# Reading a Nanobody Interface, One Mutant at a Time

This tutorial follows a nanobody (VHH) aimed at a TIGR02444 family protein from Gammaproteobacteria. Every structure and every verdict on binding here is a computer prediction; nothing has been measured at the bench.

Target sequence: MNLWEFSLSVYGKSGVPDACLTLQNSHGLDVNLVLFCLWLATDSRCLAGAEVEEAIALSNAWRQKMISPLRALRTEMKEWPSEESVSAFSRRTDFEELRNKVKAVELEAERWQQQMLTSLVGRSQTSEDNNLRGFSASLDLIAAQSKSCERAWNESIVFIADAHSDDFGKKVRSVLSPFQSNR

Starting nanobody: QVQLVESGGGSVQAGGSLRLSCAASGNIDSEYIMGWFRQAPGKEREGVAALLRIRGITYYADSVKGRFTVSLDNAKNTVYLQMNSLKPEDTALYYCAAREFHILRFWDDDDDYFYWGQGTQVTVSA

Predicted complex (target, then binder):
């Protein structure tokens, strides 16, 4: 099962899209990085800390240089130009089709982030030990980019892991740090 | 490139049924999500139902659950919307739409879809 197939397998469970948006919007976590680390853990694999830092750096650079500008352009095209200004160039339907192409390119750039992360698989480690401690350590590095210090994201992460299997969800829960509501 | 053509719209009395069809031309990957949207006069376009092809997973707006069913005929490359127990508030222009799947994109956000049909009118009389 590759990262794309893993993403499809968990997406189909009720509540997983909401859990992913909670991770992104409420906790500022890069869901592609979280999914990548969860996916490695399904095969008892993890990245070492230096490789996690590289994955974070590659992801941040790709998002800043490619995804964010495309999203900004798509958003601008929703409100500007006015219908009258569009008529000077082409029909309104042709302009909407141009905006649709920008949306498709933005989505493909999101998938390229997953492909870039997948290229690091050959540098991942497998262990006879439970590599879910490696997942927990990787999550701690990813979460260091978060504005939230509460670890309120644990339930969302376990929810996604449960969508893969009940057994995997239990293993993930057992290695996550407890929720801390004040500090 | 994907092209979508809707058909099956029309007029019906409340309590009646209609089936909409969305024929897709081009090579729609199993990784696509196919959605039905509707827009009533003076209202914003809203998601009605969707189908993720690879898993056959379906999604429905709360307002249509139990009344509407989305289905796929792979051989004809066609998505259907079976609409039962129709109400006057179901009156709208109905659109078929498609996009690639992504876990960070909700099924009902019309701004995330890139292929659109031209729409087919559904009118439900009291």
């Amino acid at each position: 099962m590759n990262l794309w197939e893993f993403s499809l397998s968990v997406y189909g469970k009720s509540g997983v899209p909401d859990a992913c948006l909670t991770l992104q919007n409420s906790h500022g976590l890069d869901v592609n990085l979280v999914l990548f680390c969860l996916w490695l853990a399904t095969d008892s694999r993890c990245l070492a800390g230096a490789e996690v830092e590289e994955a974070i750096a590659l992801s941040n650079a790709w998002r800043q240089k490619m995804i964010s500008p495309l999203r900004a352009l798509r958003t601008e095209m929703k409100e500007w130009p006015s219908e009258e200004s569009v008529s000077a160039f082409s029909r309104r339907t042709d302009f909407e089709e141009l905006r649709n192409k920008v949306k498709a390119v933005e989505l493909e750039a999101e998938r390229w982030q997953q492909q870039m992360l997948t290229s690091l698989v050959g540098r991942s480690q497998t262990s006879e030990d439970n590599n879910l401690r490696g997942f927990s350590a990787s999550l701690d590095l990813i979460a260091a980019q978060s504005k939230s210090c509460e670890r309120a994201w644990n339930e969302s992460i376990v929810f996604i892991a449960d969508a893969h299997s009940d057994d995997f969800g239990k293993k993930v829960r057992s290695v996550l740090s407890p929720f801390q509501s004040n500090r | 490139q994907v092209q979508l053509v809707e058909s099956g719209g029309g007029s019906v009395q409340a309590g009646g049924s209609l089936r909409l069809s969305c024929a897709a031309s081009g090579n729609i990957d199993s990784e696509y999500i196919m959605g039905w949207f509707r827009q009533a006069p003076g209202k914003e376009r809203e998601g009605v139902a969707a189908l993720l092809r690879i898993r056959g997973i379906t999604y429905y707006a709360d307002s249509v659950k139990g009344r509407f069913t989305v289905s796929l005929d792979n051989a004809k490359n066609t998505v259907y919307l079976q609409m039962n127990s129709l109400k006057p508030e179901d009156t709208a222009l109905y659109y078929c739409a498609a996009r690639e799947f992504h876990i960070l994109r909700f099924w009902d956000d019309d701004d995330d879809y890139f292929y659109w049909g031209q729409g087919t009118q559904v009118t439900v009389s009291a």

Residues are numbered sequentially along each chain, not by an antibody scheme. In the predicted starting complex, the binder's CDR3 lies along a mostly helical face of the target. Its F101, I103, L104 and F106 pack among target residues such as W4, Y11, V31 and L21. Binder R105 forms salt bridges with the target's E106 and E110, while binder D111 does the same with the target's R74, R99 and K103. From CDR1, E31 reaches the target's W4 and R111. In CDR2, I54, R55 and I57 cover the target's L8, S9 and G12.

Each mutant starts from the parent sequence, meaning the best design so far. Its swaps are carried forward only if it scores above that parent.

## 1. R105D and Y113D

Q: Two CDR3 residues become aspartate, one replacing a positive arginine and the other an aromatic tyrosine. What happens?

A: The mutant scores far below the parent sequence, and neither swap is kept. In the parent, R105 bridges the target's E106 and E110 and makes a backbone H-bond to Y11, while the backbone of Y113 H-bonds to K103. The model cannot place the mutant reliably, so its new contacts are unknown. A likely reason for the drop is that D105 sets a negative charge against target residues that are already negative.

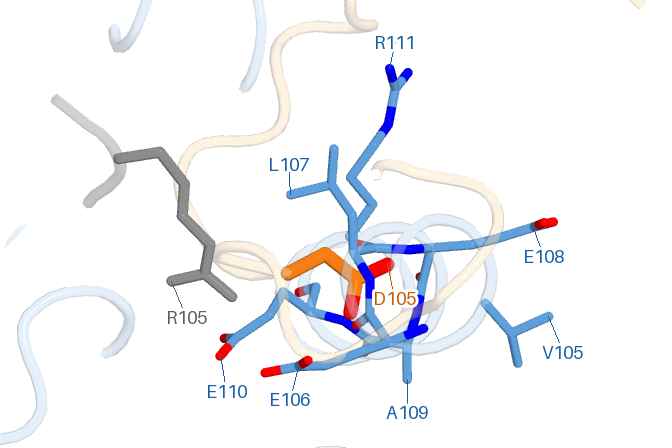
R105D laid onto the earlier design's pose, with the old side chain gray, the new one orange and target residues including E106, L107 and E110 blue. The close-ups each come from a single predicted structure, whose polar contacts are dashed; the description keeps to bonds found in a majority of the models.

## 2. Y59S and D111P

Q: In CDR2, Y59 shrinks to serine; in CDR3, D111 becomes proline, which has no charge. Does the interface tolerate this?

A: Predicted affinity falls, and the parent sequence stands. Y59 has only marginal contact with the target's Y11 and G12, but D111 forms salt bridges with R74, R99 and K103 plus a backbone H-bond to K103. No trustworthy placement emerges for the mutant. The loss of a negative charge facing three positive residues probably matters, though the two swaps are not tested apart.

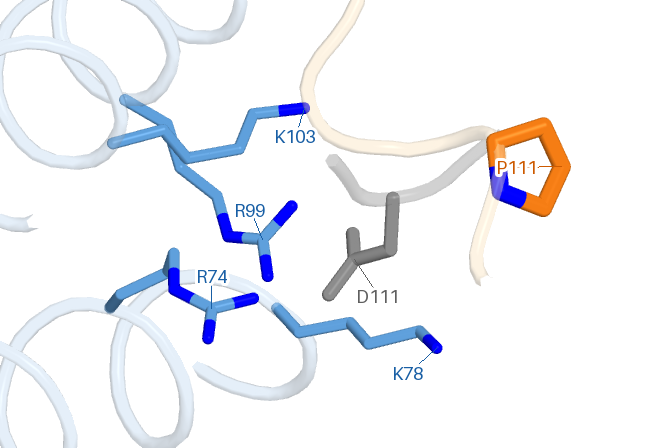
D111P laid onto the earlier design's pose, near target residues R74, K78, R99 and K103.

## 3. E31Q and L52G

Q: E31 in CDR1 keeps its size but gives up its charge as glutamine, and L52 in CDR2 loses its whole side chain as glycine. Which way does the score move?

A: It moves down, so both swaps are dropped. E31 H-bonds to and packs against the target's W4 and forms a salt bridge with R111; L52 only grazes L8 and Y11. The mutant's pose is too uncertain to read. Glutamine can still H-bond but cannot form the salt bridge, which may explain part of the loss.

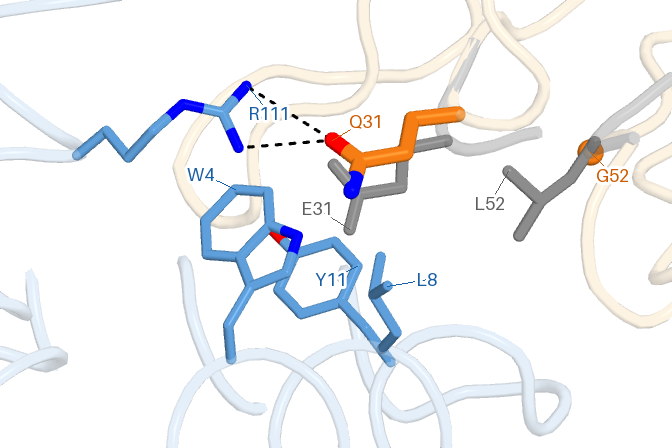
E31Q and L52G near target residues W4, L8, Y11 and R111.

## 4. F101S and D111W

Q: Within CDR3, an aromatic F101 becomes a small serine, and D111 becomes a large, uncharged tryptophan. Better or worse?

A: This mutant scores below the parent sequence, which stays in place. F101 packs on the target's W4, S7, L8 and Y11, and D111 holds the salt bridges to R74, R99 and K103. Again the model gives no dependable pose. Serine offers little surface for packing and tryptophan no charge for pairing, so either swap could be costly.

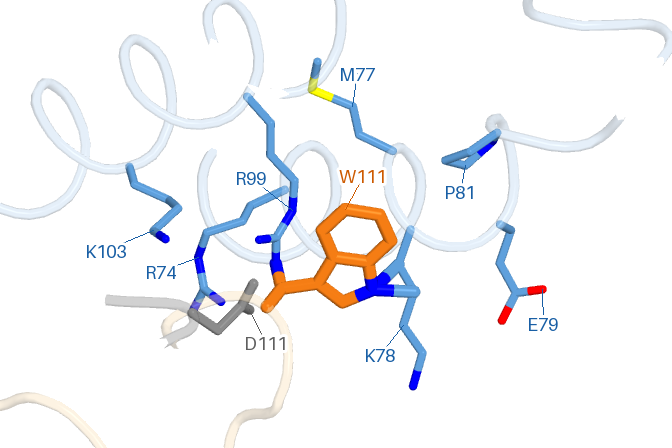
D111W near target residues including R74, K78, R99 and K103.

## 5. R55Y and I57T

Q: In CDR2, a charged R55 becomes an aromatic tyrosine and a greasy I57 becomes a smaller, polar threonine. What does the pair do?

A: Predicted affinity rises, and both swaps join the parent sequence. R55 packs on the target's S9 alone, whereas Y55 covers L8 as well. T57 still packs on G12, as I57 does, and its side chain adds an H-bond to the G12 backbone. The gain fits a broader aromatic contact plus a new polar one, but the shares cannot be separated.

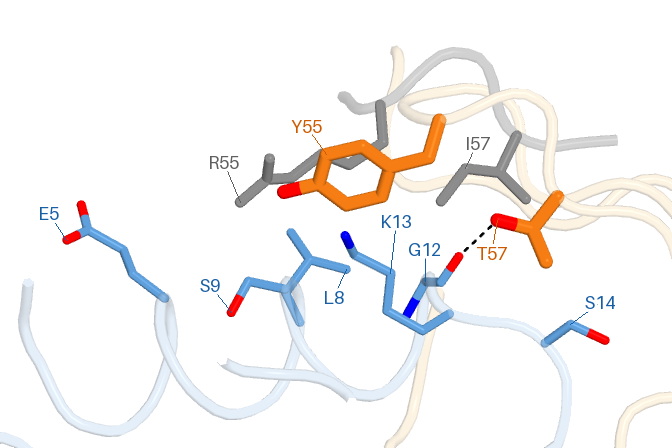
R55Y and I57T near target residues including L8, S9, G12 and K13.

## 6. F106Y and D112K

Q: F106 in CDR3 gains a hydroxyl as tyrosine, while nearby D112 flips from negative to positive as lysine. How does the mutant fare?

A: It lands far below the parent sequence, and neither swap survives. F106 packs on the target's L21, and D112 sits at the edge of contact with R74. The mutant has no pose worth reading in detail. One plausible cause is K112, which brings a positive charge toward the positive R74.

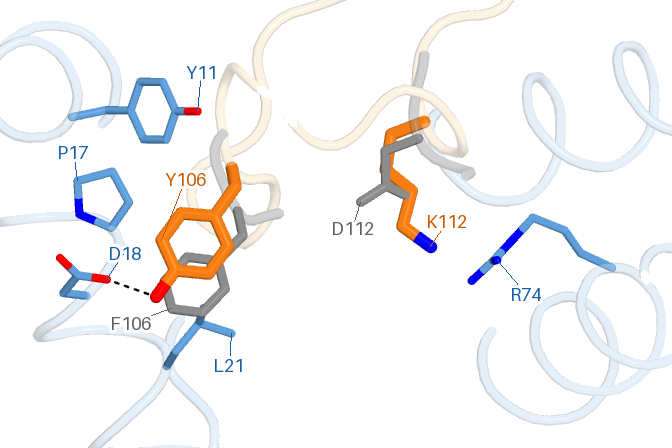
F106Y and D112K near target residues Y11, P17, D18, L21 and R74.

## 7. H102G and L104N

Q: H102 in CDR3 is cut back to glycine, and L104, two positions on, trades a greasy side chain for a polar amide. Gain or loss?

A: A gain: the mutant scores above the parent sequence, and both swaps are carried forward. G102 gives up the packing of H102 on the target's E110 and nearly all of that on L107. N104 keeps L104's packing on V31 and adds an H-bond to Q24. That new polar pairing is a reasonable explanation, even though I103 loses C20 and R105 loses its backbone H-bond to Y11.

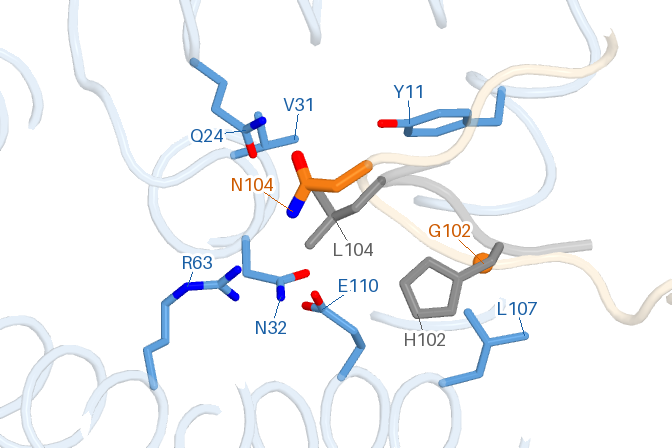
L104N and H102G near target residues including Q24, V31, L107 and E110.

## 8. F101S and R105L

Q: F101 is again reduced to serine, this time while R105 becomes an uncharged leucine. Can CDR3 absorb both?

A: Apparently not, since predicted affinity falls and the parent sequence is unchanged. F101 packs on the target's W4, L8 and Y11; S101 merely brushes L8. R105 bridges E106 and E110 and packs on L107, and L105 keeps none of this, making only a backbone H-bond to Y11. Lost packing and lost charge pairing both fit the result.

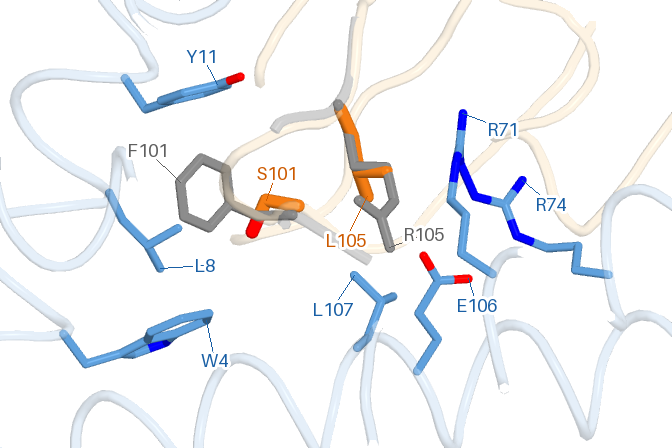
R105L and F101S near target residues including W4, L8, Y11 and E106.

## 9. R105K and D111W

Q: R105 changes to lysine, which is also positive, and D111 to tryptophan once more. Does keeping the charge at 105 suffice?

A: Not in this pairing: the mutant scores below the parent sequence and is set aside. K105 keeps the salt bridge to the target's E106 but loses the one to E110 and the packing on L107. W111 packs on T75 and K78 and retains a backbone H-bond to R74, yet the bridges to R74, R99 and K103 disappear. Fewer charge pairs on both sides plausibly account for the drop.

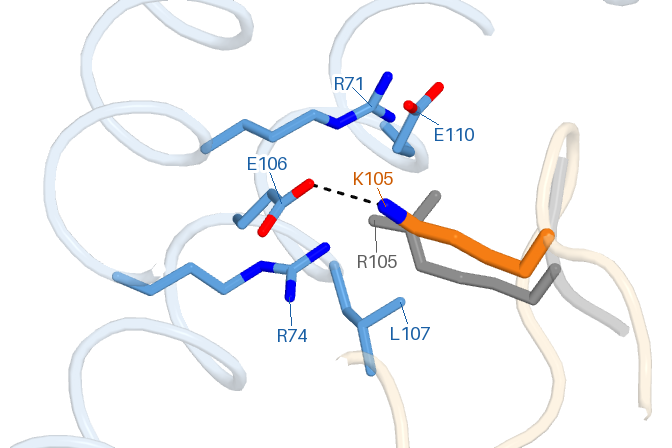
R105K near target residues R71, R74, E106, L107 and E110.

## 10. I103P and F114L

Q: In CDR3, I103 becomes the more rigid proline, and F114, near the loop's end, becomes a smaller leucine. What follows?

A: The predictions improve, and the parent sequence takes up both swaps. I103 packs on the target's Y11, V31 and L35, while P103 packs on W4 and Y11. L114 keeps the backbone H-bond to N100 and the packing on K103, gains packing on N100, and loses A104 and L107. Elsewhere F101 gains S7 and F106 gains P17. These contacts shift more than they grow, so they do not clearly explain the gain.

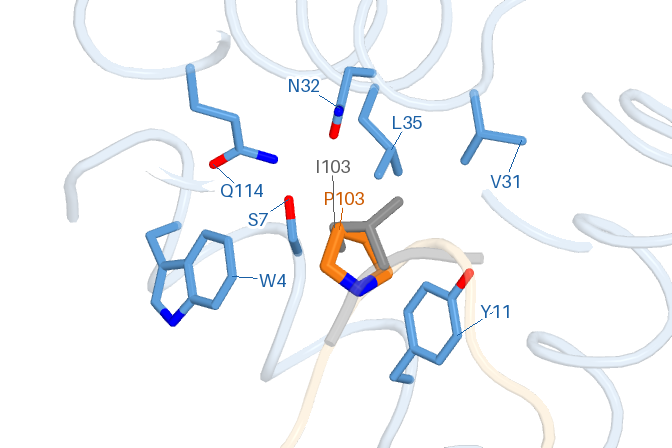
I103P near target residues including W4, Y11, V31 and L35.

## 11. E31I and Y55G

Q: E31 in CDR1 becomes a greasy isoleucine, and Y55 in CDR2 is stripped to glycine. How much does this matter?

A: A great deal: the mutant scores far below the parent sequence, and both swaps are rejected. E31 H-bonds to the target's W4, packs on L8 and bridges R111; Y55 packs on L8, S9 and G12. Neither I31 nor G55 holds any lasting contact. Losing a charge pair and an aromatic surface together fits so large a fall, but does not say which counts more.

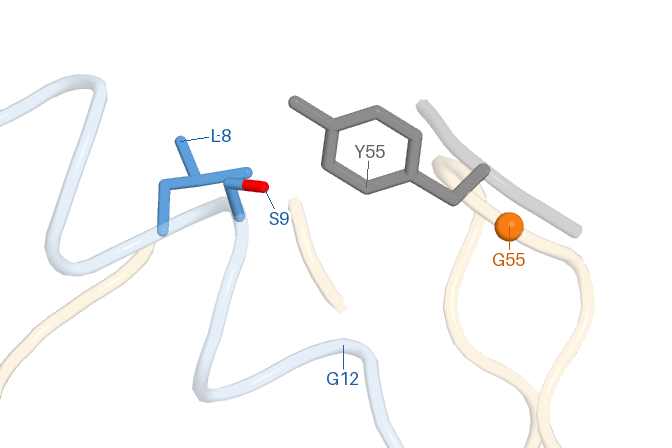
Y55G near target residues L8, S9 and G12.

## 12. F106Y and D108R

Q: F106Y returns, now alongside D108R, a reversal of charge in the middle of CDR3. Does the company change the result?

A: Predicted affinity rises, and both swaps enter the parent sequence. Y106 keeps F106's packing on the target's P17, D18 and L21 and adds an H-bond to D18, a likely source of the gain. Neither D108 nor R108 touches the target steadily, so the contacts leave its share unexplained. The poor result of F106Y beside D112K may therefore owe more to K112, although the parent has also changed since then.

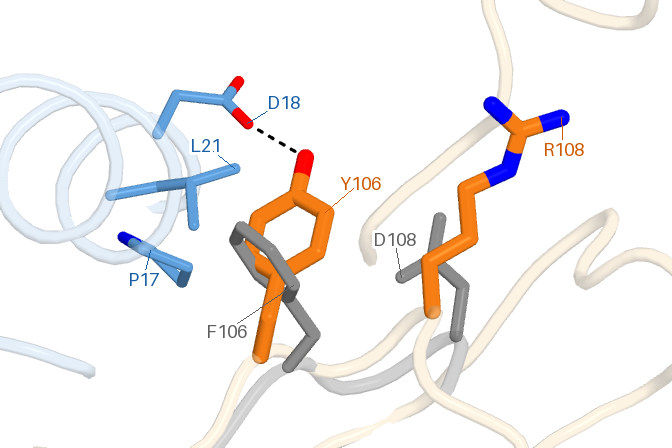
F106Y and D108R near target residues P17, D18 and L21.

## 13. F101N and D111E

Q: F101 becomes a polar asparagine, and D111 becomes glutamate, with the same charge on a longer side chain. Is that close enough?

A: No, the mutant falls far below the parent sequence. N101 packs only on the target's L8, with a side-chain H-bond to that residue's backbone, and loses W4, S7 and Y11. E111 bridges R74, K78 and R99 but drops K103, along with its backbone H-bonds to R74 and K103. E31 also loses its links to W4 and R111. Asparagine's small packing surface is one probable cause.

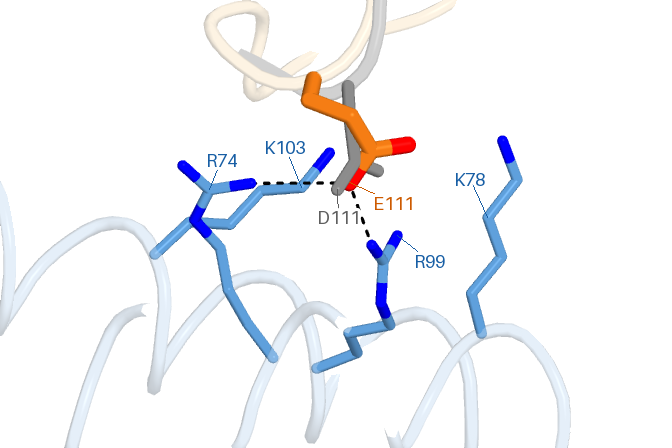
D111E near target residues R74, K78, R99 and K103.

## 14. L52F and D111E

Q: D111E appears again, now with L52 in CDR2 enlarged to phenylalanine. Where does the score go?

A: Below the parent sequence, which remains as it is. F52 packs on the target's L8 and Y11 just as L52 does. E111 keeps its backbone H-bond to R74 and gains a bridge to K78, but loses both the bridge and the backbone H-bond to K103. The longer acid may fit this spot less well, though the contacts do not rule out a cost from the bulkier F52.

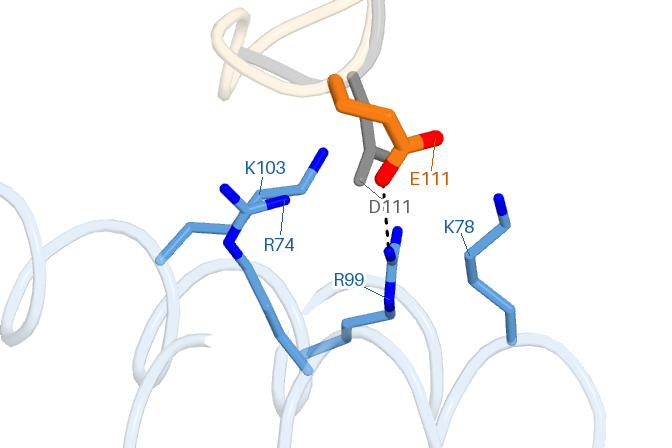
D111E, in the mutant with L52F, near target residues R74, K78, R99 and K103.

## 15. T57H and E100S

Q: T57 in CDR2 grows into histidine, and E100 at the start of CDR3 shrinks to serine. Any benefit?

A: None is predicted; the mutant scores below the parent sequence. H57 keeps the H-bond to the G12 backbone and the packing on the target's G12 and K13, but loses S14. S100 nearly gives up E100's packing on L107. Nearby, I54 loses L8 and Y55 loses G12, so the larger H57 may be disturbing its CDR2 neighbors.

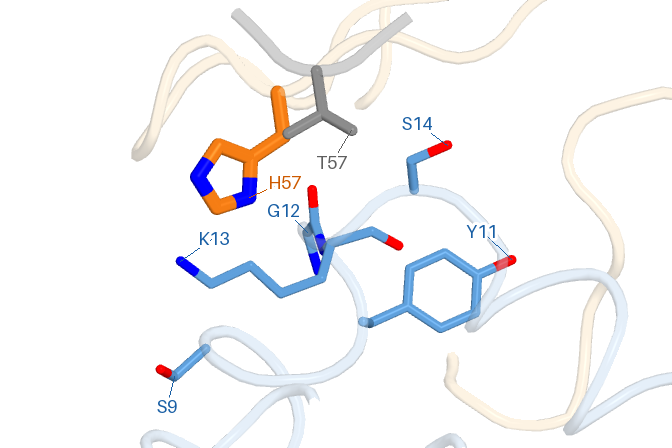
T57H near target residues S9, Y11, G12, K13 and S14.

## 16. L52M and F101Y

Q: Two mild swaps come together: L52 to the flexible methionine, and F101 to tyrosine, which keeps the ring and adds a hydroxyl. Do they pass?

A: They do not, and the score drops far below the parent sequence. M52 keeps the target's L8 and Y11 and adds G12. Y101 keeps all of F101's packing and gains a side-chain H-bond to the S7 backbone. The visible losses are small: Y55 leaves G12, and T57 leaves K13 and S14. The contacts do not explain so large a fall.

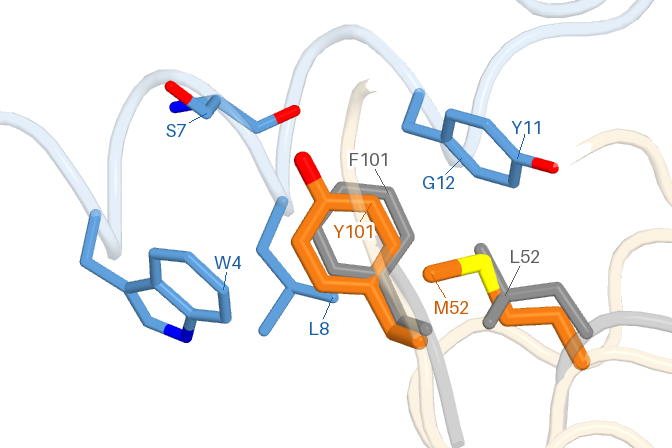
F101Y and L52M near target residues W4, S7, L8, Y11 and G12.

## The best design

The best design overall is the mutant from section 12. It carries R55Y, I57T, H102G, L104N, I103P, F114L, F106Y and D108R, and it scores far above the starting nanobody.

Final nanobody: QVQLVESGGGSVQAGGSLRLSCAASGNIDSEYIMGWFRQAPGKEREGVAALLRIYGTTYYADSVKGRFTVSLDNAKNTVYLQMNSLKPEDTALYYCAAREFGPNRYWRDDDDYLYWGQGTQVTVSA

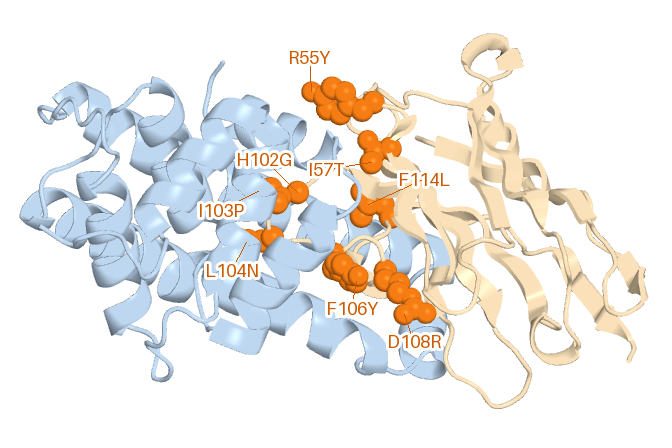
The whole final complex, with the target pale blue, the binder pale orange and the side chains that differ from the start shown as orange spheres.

## What this target wants from a binder

The predictions favor a binder that matches charge at three positions. Position 111 wants aspartate, facing the target's R74, R99 and K103: proline, tryptophan and even glutamate all appear in losing mutants. Position 105 wants arginine, facing E106 and E110, since aspartate, leucine and lysine all lose. Position 31 wants glutamate, near W4 and R111, where glutamine and isoleucine fare poorly. Each of these swaps was tried with a partner, so the cost of any one remains uncertain.

For packing, the predictions favor phenylalanine at 101, against W4, S7, L8 and Y11. Serine, asparagine and tyrosine all sit in losing mutants, the tyrosine for no visible reason. Leucine at 52 likewise outlasts glycine, phenylalanine and methionine, always in paired tests. Tyrosine at 55 suits the L8, S9 and G12 surface, and threonine at 57 combines a small size with an H-bond to the G12 backbone.

Further along CDR3, tyrosine at 106 can pack on P17 and L21 while H-bonding to D18. Asparagine at 104 finds polar partners, first Q24 and, in the final design, E110. Glycine at 102, proline at 103, arginine at 108 and leucine at 114 belong to winning pairs, but their separate value is unproven.

What to avoid, on these predictions, is a negative charge at 105, the loss of the negative charge at 111 or 31, and small side chains at 101 or 55. A lysine at 112, close to R74, also looks risky.